The target is a zinc finger CGNR domain-containing protein from Actinomycetes.

Target sequence: MGAVRTSGWPALVGGSACLDFANTVGPRRPPPGEQGRDYVADYRQLVRWAVWAGVLTTGQATALETAAADDPVAADMVLADARGLREAVYRAFSTAADGDRVPAPALDVIREAYLQTLRQASLGAVSGGLDWCWPDRGPLDQVVWPIARSAVDLAVSERLARVRRCPGDDGHCGWLFLDLSKSGTRRWCSMRSCGSRVKSRRQVARVRAAREGIK

Starting binder sequence: MSEAEEFREFQKIKDELRKLIRDAYKRWKRASDDGDDDDAAAAAADVDLFLSLYRAAPELFREKQFNPN

Predicted starting complex, target first:
């Protein structure tokens, strides 16, 4: 499993907000009979994760938590949609990392989320021209906006070819990351966690085999 | 039906579920404010049912793609 920081949140090893969001379930490929932990099980956790990930300010998060308390059923629907987007992102980019054809239903979910995000934006004057401008305060789904943007930006970029799925120490991690290393040979989501655990497990197995005479 | 038409139908189903959820929650709030315990329980059950269908809708859409019958 990828690293969990002292904050209790998954480490931001994805290299993109949408991949960091996909990594809010871990391990992604648990052994039979086990389940990955879901770090985004309610709307409050979603918003607080977004602050951790740097895609919301604390002021925005406070406003959204207040709005969610006023309309908890709407917040639950946004959470369900956000978790659906998370699974579509995971499916799309894990399939791309395998070199396989990305399933159209996953792309449709990503596209629809992006369209909803754009409905909240306007074209506005910025330094050097025009750009999409999102309001500082939005409805309950504001938390989804930067994630949906990240997913489409990644999907249509040359960086898509650098998306990898972490094997972990025993095939169970499954987290997604962008390999932005110069060599393009990064194999684990984090050397400090999954990479280190593989090396430790191999050393223990060698010592055990030598003691028992097992080949 | 084309894949685009199936996705649009899926989105229409989600829109209908959103309406049902909003209406059930309004009924729950009114019944709770009025002290109508039976009506509040019935409305809460509707909220729970429709939210469970809303959460399941993406999986049911995927399942239809593999088992169209």
């Amino acid at each position: 499993m990828g690293a969990v920081r002292t904050s209790g949140w998954p480490a931001l090893v994805g290299g993109s907000a949408c991949l960091d969001f996909a990594n809010t379930v871990g391990p992604r490929r648990p052994p039979p009979g086990e389940q990955g932990r879901d770090y985004v099980a309610d709307y409050r956790q979603l918003v607080r994760w977004a602050v951790w990930a740097g895609v919301l300010t604390t002021g925005q998060a406070t406003a959204l938590e207040t709005a969610a308390a006023d309309d908890p059923v709407a917040a639950d629907m946004v959470l369900a949609d956000a978790r659906g987007l998370r699974e579509a992102v995971y499916r799309a980019f894990s399939t791309a990392a395998d070199g396989d054809r990305v399933p159209a239903p996953a792309l449709d979910v990503i596209r629809e989320a992006y369209l909803q995000t754009l409905r909240q934006a306007s074209l506005g004057a910025v330094s050097g021209g025009l750009d999409w401008c999102w309001p500082d305060r939005g409805p309950l789904d504001q938390v989804v906006w930067p994630i949906a943007r990240s997913a489409v930006d990644l999907a249509v970029s040359e960086r898509l070819a650098r998306v990898r799925r972490c094997p972990g120490d025993d095939g169970h991690c499954g987290w997604l990351f962008l390999d932005l290393s110069k060599s393009g040979t990064r194999r684990w989501c984090s050397m400090r966690s999954c990479g280190s655990r593989v090396k430790s497990r191999r050393q223990v197995a060698r010592v055990r085999a030598a003691r028992e005479g097992i080949k | 039906m084309s894949e685009a038409e199936e996705f649009r139908e899926f989105q229409k189903i989600k829109d209908e579920l959103r309406k049902l959820i909003r209406d059930a929650y309004k009924r729950w709030k009114r019944a709770s404010d009025d002290g109508d315990d039976d009506d509040a329980a019935a409305a809460a059950a509707d909220v729970d049912l429709f939210l469970s269908l809303y959460r399941a809708a993406p999986e049911l859409f995927r399942e239809k793609q593999f088992n169209p019958n």

The structures here are computed, so every effect on binding is a prediction rather than a measurement.

What does F7I+I21G+R62E do to the starting binder?

Result: The combination is predicted to be neutral, and the starting design remains the current lead. On binder helix 2, Glu62 turns a like-charge encounter with target Arg91 into a salt bridge. On helix 1, Ile7 keeps target Asp108 and trades Val109 for Glu112, while Gly21 gives up packing against target Met77. Gains and losses may cancel.

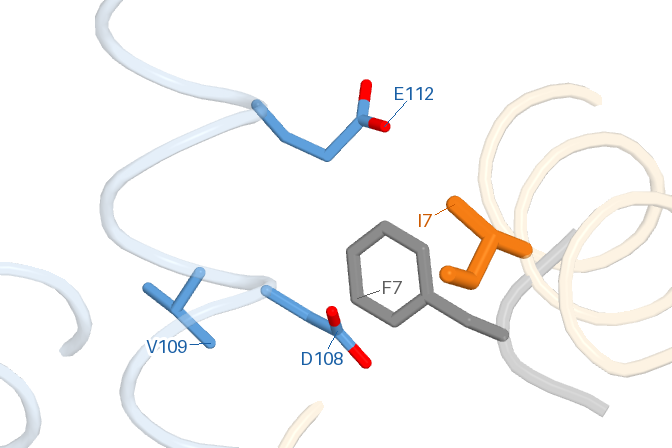
F7I near target Asp108, Val109 and Glu112, with the old side chain gray, the new one orange and target residues blue. The close-ups each come from a single predicted structure, whose polar contacts are dashed; a bond that most other predictions lack is treated as absent in the text.

How does Q65H+N67L, near the binder's C-terminus, fare?

Result: Predicted affinity is much higher, and this variant becomes the current lead. His65 rests against target Pro105, which glutamine only grazed, while Leu67 merely brushes target Arg91. The unedited binder Phe66 gains packing against target Glu87 and Ala88 and a backbone hydrogen bond to Arg91. The pair may help seat the end of helix 2.

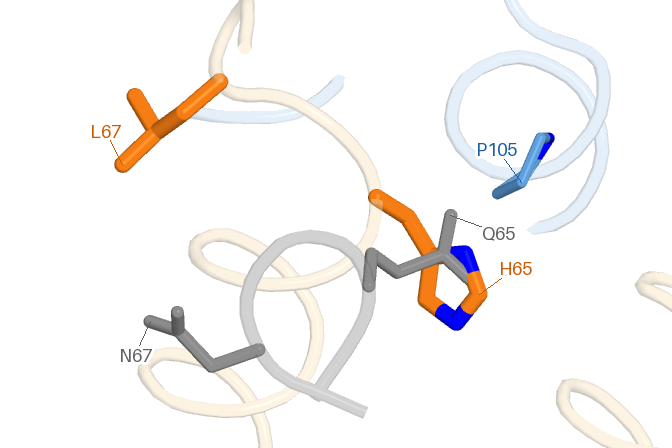
Q65H and N67L with target Pro105, the old binder laid onto the new pose.

What happens with L51Y+F61L+L67V?

Result: The variant ranks far lower, and no reliable binding pose emerges. In the current lead, binder Leu51 lies against target Val73 and Asp76, and binder Phe61 covers target Pro105 and Val109. Tyrosine may crowd the first site, or leucine underfill the second; the shorter loop residue at 67 could also contribute.

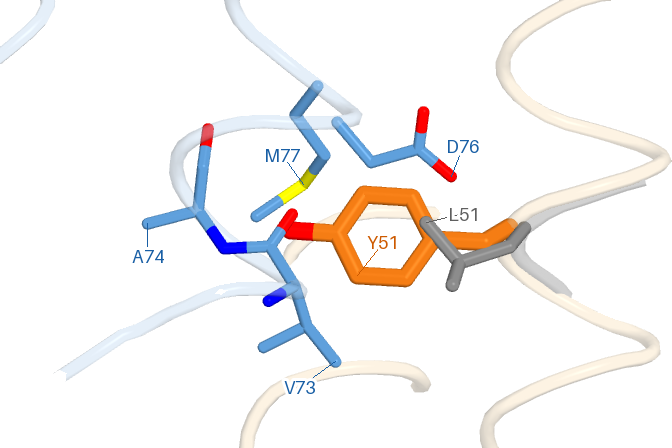
L51Y with target Val73, Ala74, Asp76 and Met77, the variant laid onto the earlier design's pose.

What about F7K+L51N+F61Y+L67M?

Result: These edits are predicted to destabilize the complex severely. The binder adopts a different pose, with Asn51 hydrogen-bonding to the backbone of target Val51 and touching target Gly54. Binder Lys7 only skims target Lys182, while binder Tyr61 and Met67 find no steady partners. Making several nonpolar side chains more polar at once plausibly weakens the original site.

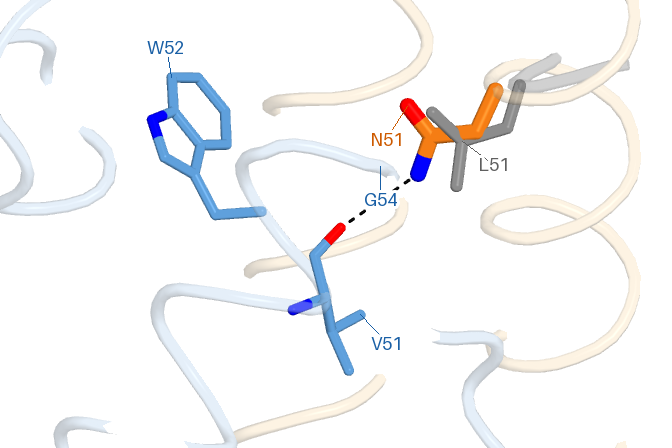
L51N with target Val51, Trp52 and Gly54, the old binder laid onto the new pose.

How does the complex respond to F7Y+P58I+F66A?

Result: Predicted affinity is essentially unchanged, and the current lead stays. Binder Ala66 loses the ring's packing against target Glu87, Ala88, Arg91, Pro105 and Ala106, but keeps the backbone hydrogen bond. Binder Tyr7 still meets target Asp108 and Val109, and binder Ile58 makes firmer contact with target Ala80. Either the ring at 66 contributes little or the other edits compensate.

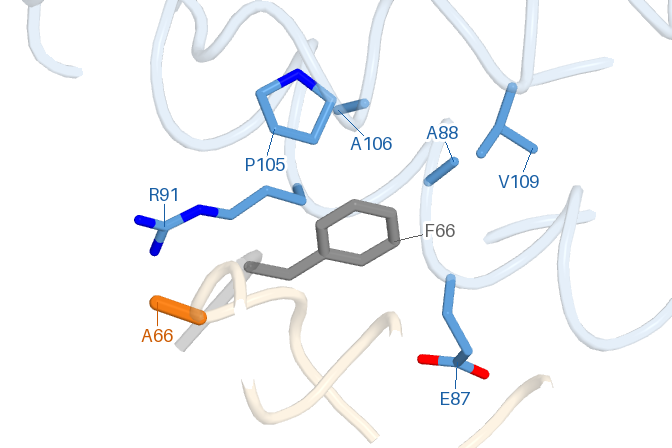
F66A with target Glu87, Ala88, Arg91, Pro105, Ala106 and Val109.

Where does Y25H+R55I+F66W rank?

Result: It ranks about level with the current lead and is not kept. Binder Trp66 covers the same target residues as phenylalanine but lacks the backbone bond to Arg91. Binder His25 preserves contact with target Val73, and binder Ile55 stays peripheral. Binder Phe7 shifts onto target Pro105 as binder Phe61 leaves it, so the extra bulk seems merely to rearrange the packing.

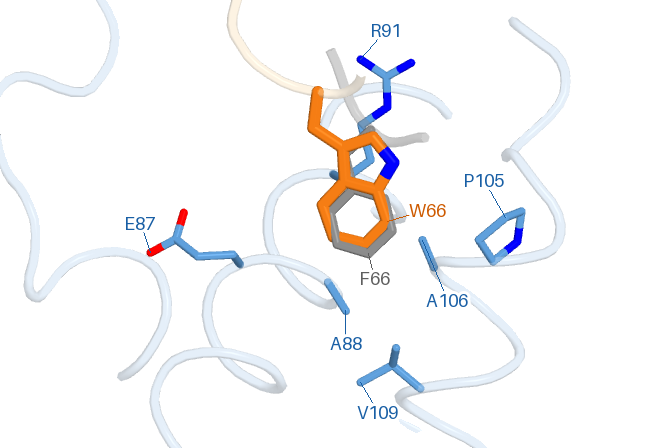
F66W with target Glu87, Ala88, Arg91, Pro105, Ala106 and Val109.

What follows from I21T+P58N+F66L?

Result: The set is predicted to stabilize the complex strongly and becomes the current lead. Binder Leu66 fits against target Glu87, Ala88 and Ala106, and the backbone bond to target Arg91 now comes from binder Leu67. Binder Thr21 retains target Val73 and Met77, while binder Asn58 lightly touches target Ala80 and Asp81. Removing a proline may relax helix 2, and leucine may fit better than a ring, but no edit can be credited alone.

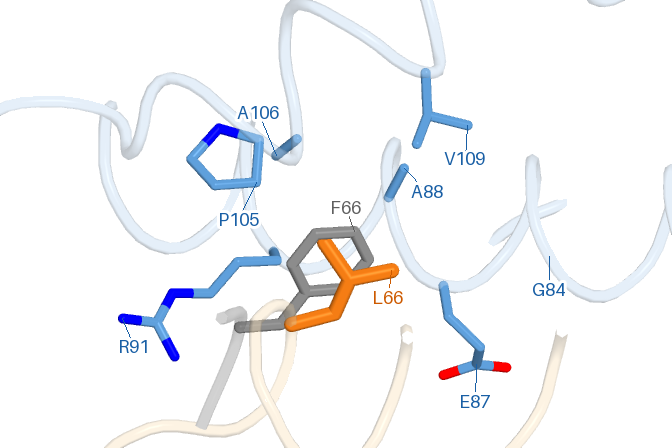
F66L with target Gly84, Glu87, Ala88, Arg91, Pro105, Ala106 and Val109.

What does A4N+N69S do at the two ends of the binder?

Result: The pair is predicted to be neutral and is left behind. Binder Asn4 just reaches target Asp108, where alanine had no steady contact, and binder Ser69 grazes target Arg91 as asparagine did. Small polar residues at these margins probably remain mostly in water.

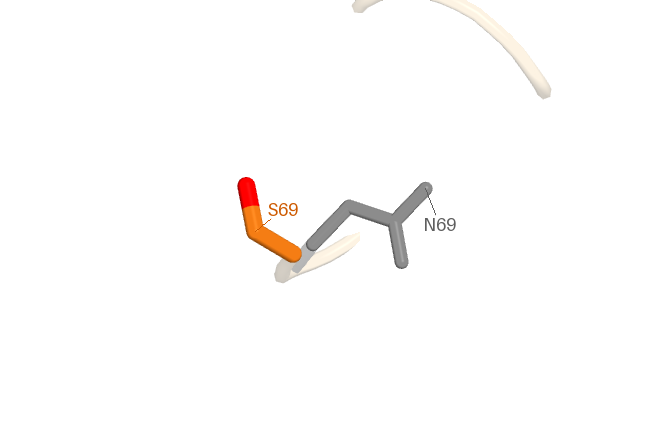
N69S, with no target residue close enough to be drawn.

How does K26Y+P68R compare with the current lead?

Result: Predicted affinity is lower. Binder position 26 has no steady target contact before or after, and binder Arg68, like the proline, only brushes target Arg91. Binder Tyr25 even gains a hydrogen bond to the backbone of target Asp70, so the contacts do not explain the decline. A looser tail or repulsion between the arginines is possible.

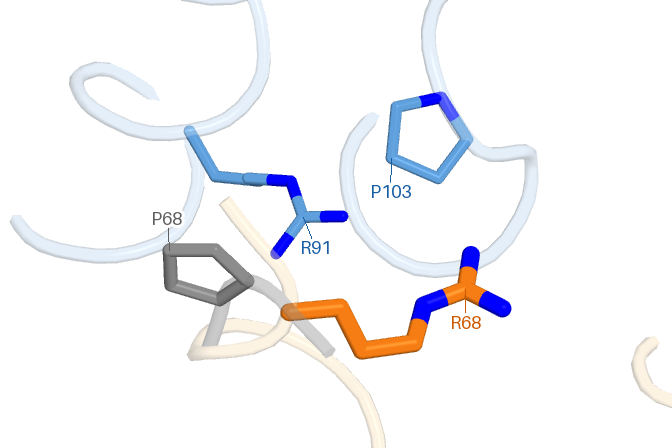
P68R with target Arg91 and Pro103.

What is the effect of E3F+K14G+R62K?

Result: The combination is predicted to be highly deleterious, with no dependable pose. In the current lead, binder Glu3 touches target Pro105, binder Arg62 leans on target Glu87, and binder Lys14 forms a salt bridge with target Asp81. Glycine cannot make that bridge and tends to loosen a helix, making K14G a plausible, though unisolated, cause.

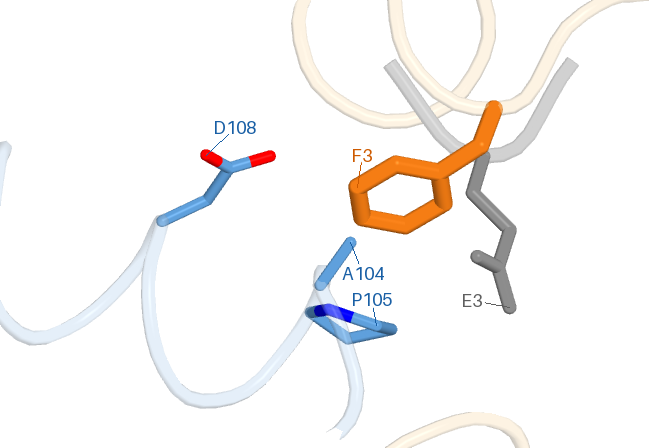
E3F with target Ala104, Pro105 and Asp108.

What comes of R18E+R22F+F61M+R62I?

Result: This variant ranks much lower, and its placement on the target is uncertain. The edits remove the side chains that pair binder Arg18 with target Asp81 and binder Arg22 with target Asp71. Glu18 would bring negative charge toward an acidic surface, a likely penalty. Binder Met61 also gives up the ring over target Pro105 and Val109, while the effect of Ile62 near target Glu87 cannot be separated.

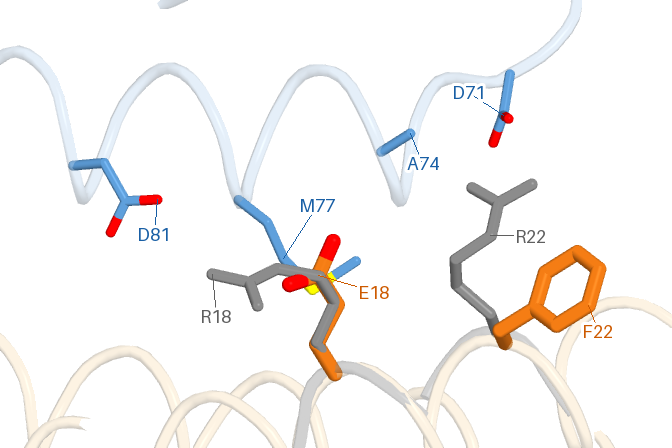
R18E and R22F with target Asp71, Ala74, Met77 and Asp81, the variant laid onto the earlier design's pose.

How does E3R+T21L+Y54T+R55E perform?

Result: Predicted affinity is far lower, and the binder has no trustworthy pose. In the current lead, binder Tyr54 spans target Met77, Ala80 and Asp81 and hydrogen-bonds to that aspartate, a reach threonine probably cannot match. R55E replaces the binder's salt-bridge partner for target Asp76 with a like charge. Either could matter, as could the edits beside target Pro105 and Met77 at binder positions 3 and 21.

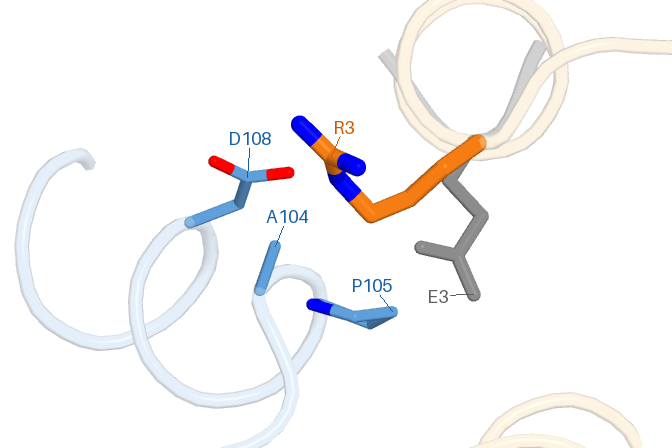
E3R with target Ala104, Pro105 and Asp108.

What happens when helix 1 carries E3I+R18F?

Result: The pair is predicted to destabilize the complex. Binder Ile3 still touches target Pro105, and binder Phe18 still lies against target Met77, but the salt bridge to target Asp81 disappears. Both edits put hydrophobic groups near target aspartates, where charged side chains may be better suited.

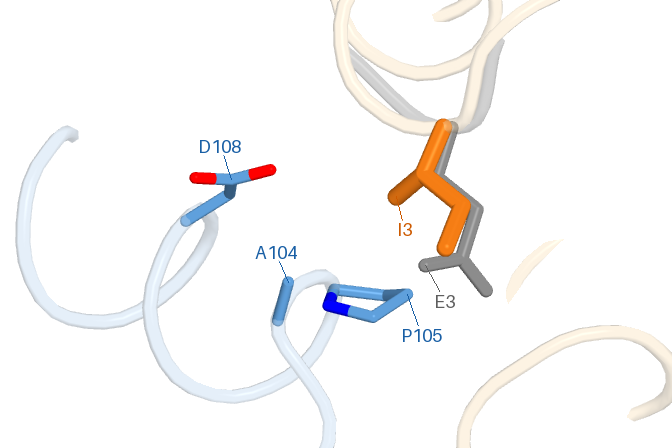
E3I with target Ala104, Pro105 and Asp108.

What does K26R+F61Y change?

Result: The ranking hardly moves, and the current lead stands. Binder Tyr61 keeps the packing against target Pro105 and Val109 and adds a hydrogen bond to the Pro105 backbone, while binder Arg26 stays clear of the target. The hydroxyl may only trade water for a protein partner. Its tolerance here suggests that F61Y alone did not cause the earlier change of pose.

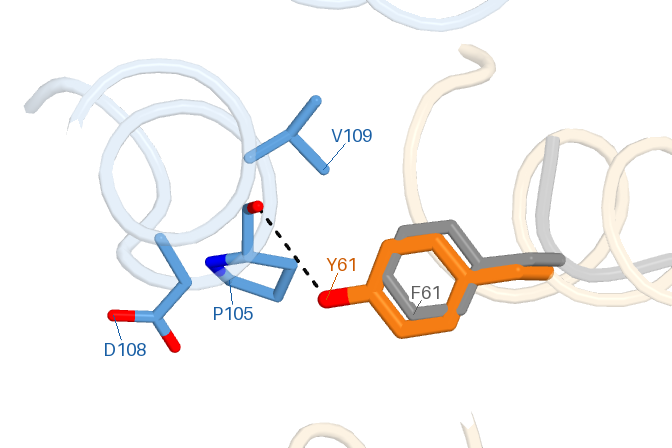
F61Y with target Pro105, Asp108 and Val109.

How does A4L+L51F+H65Y+L67M fare?

Result: These edits are predicted to be strongly deleterious. Binder Leu4 gains target Asp108, and binder Phe51 adds target Met77 to its contact with Asp76. Binder Tyr65 and Met67 preserve their predecessors' contacts. However, binder Tyr54 loses its packing against target Ala80 and Asp81, and binder Phe7 leaves target Glu112. The larger side chains may displace established contacts while making new ones.

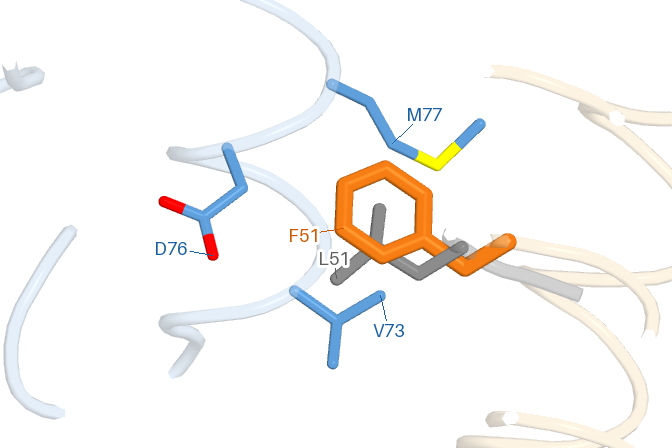
L51F with target Val73, Asp76 and Met77.

What is the effect of E3D+Q11L+R22T+R62I?

Result: The variant ranks higher and becomes the current lead. Binder Leu11 packs against target Glu112, which glutamine only grazed, and binder Ile62 adds target Gly84 to its contact with Glu87. Binder Asp3 stays on target Pro105, and binder Leu66 gains a backbone bond to target Arg91. Improved packing appears to outweigh the loss of salt bridges from binder positions 22 and 18 to target Asp71 and Asp81.

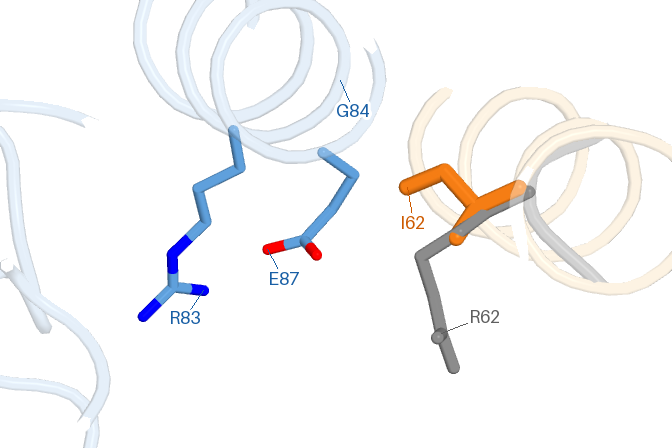
R62I with target Arg83, Gly84 and Glu87.

That variant is the best overall and ranks far above the start, with a confidently predicted interface. It carries E3D+Q11L+I21T+R22T+P58N+R62I+Q65H+F66L+N67L.

Final binder sequence: MSDAEEFREFLKIKDELRKLTTDAYKRWKRASDDGDDDDAAAAAADVDLFLSLYRAANELFIEKHLLPN

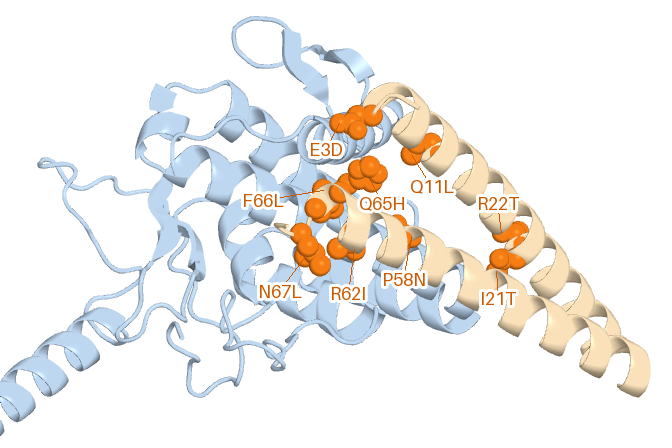
The whole final complex, with the target pale blue, the binder pale orange and side chains that differ from the start as orange spheres.

What, then, does this target want from a binder? Along the target helix bearing Val73, Met77 and Ala80, the predictions favor close packing bordered by partners for the aspartates. Binder Arg18, Thr21, Tyr25, Val47, Leu51 and Tyr54 supply the packing. Binder Lys14, Tyr54 and Asn58 engage target Asp81, while binder Arg55 and Lys29 pair with target Asp76 and Asp70.

Around target Pro105 and Val109, the predictions favor rings: binder Phe7 (though isoleucine and tyrosine appear tolerated), phenylalanine or tyrosine at 61, and His65. Medium aliphatic side chains suit binder positions 62 and 66 against target Gly84, Glu87 and Ala88, and position 11 against target Glu112. The backbone of binder Leu66 and Leu67 holds target Arg91.

The predictions argue against acidic residues at binder positions 18 and 55, glycine at 14, a short side chain at 54, and losing the ring at 61. They also favor keeping position 3 acidic and retaining both Leu51 and Leu67, although those leucines are only ever replaced together. Because every variant combines edits, these preferences remain inferences about individual positions.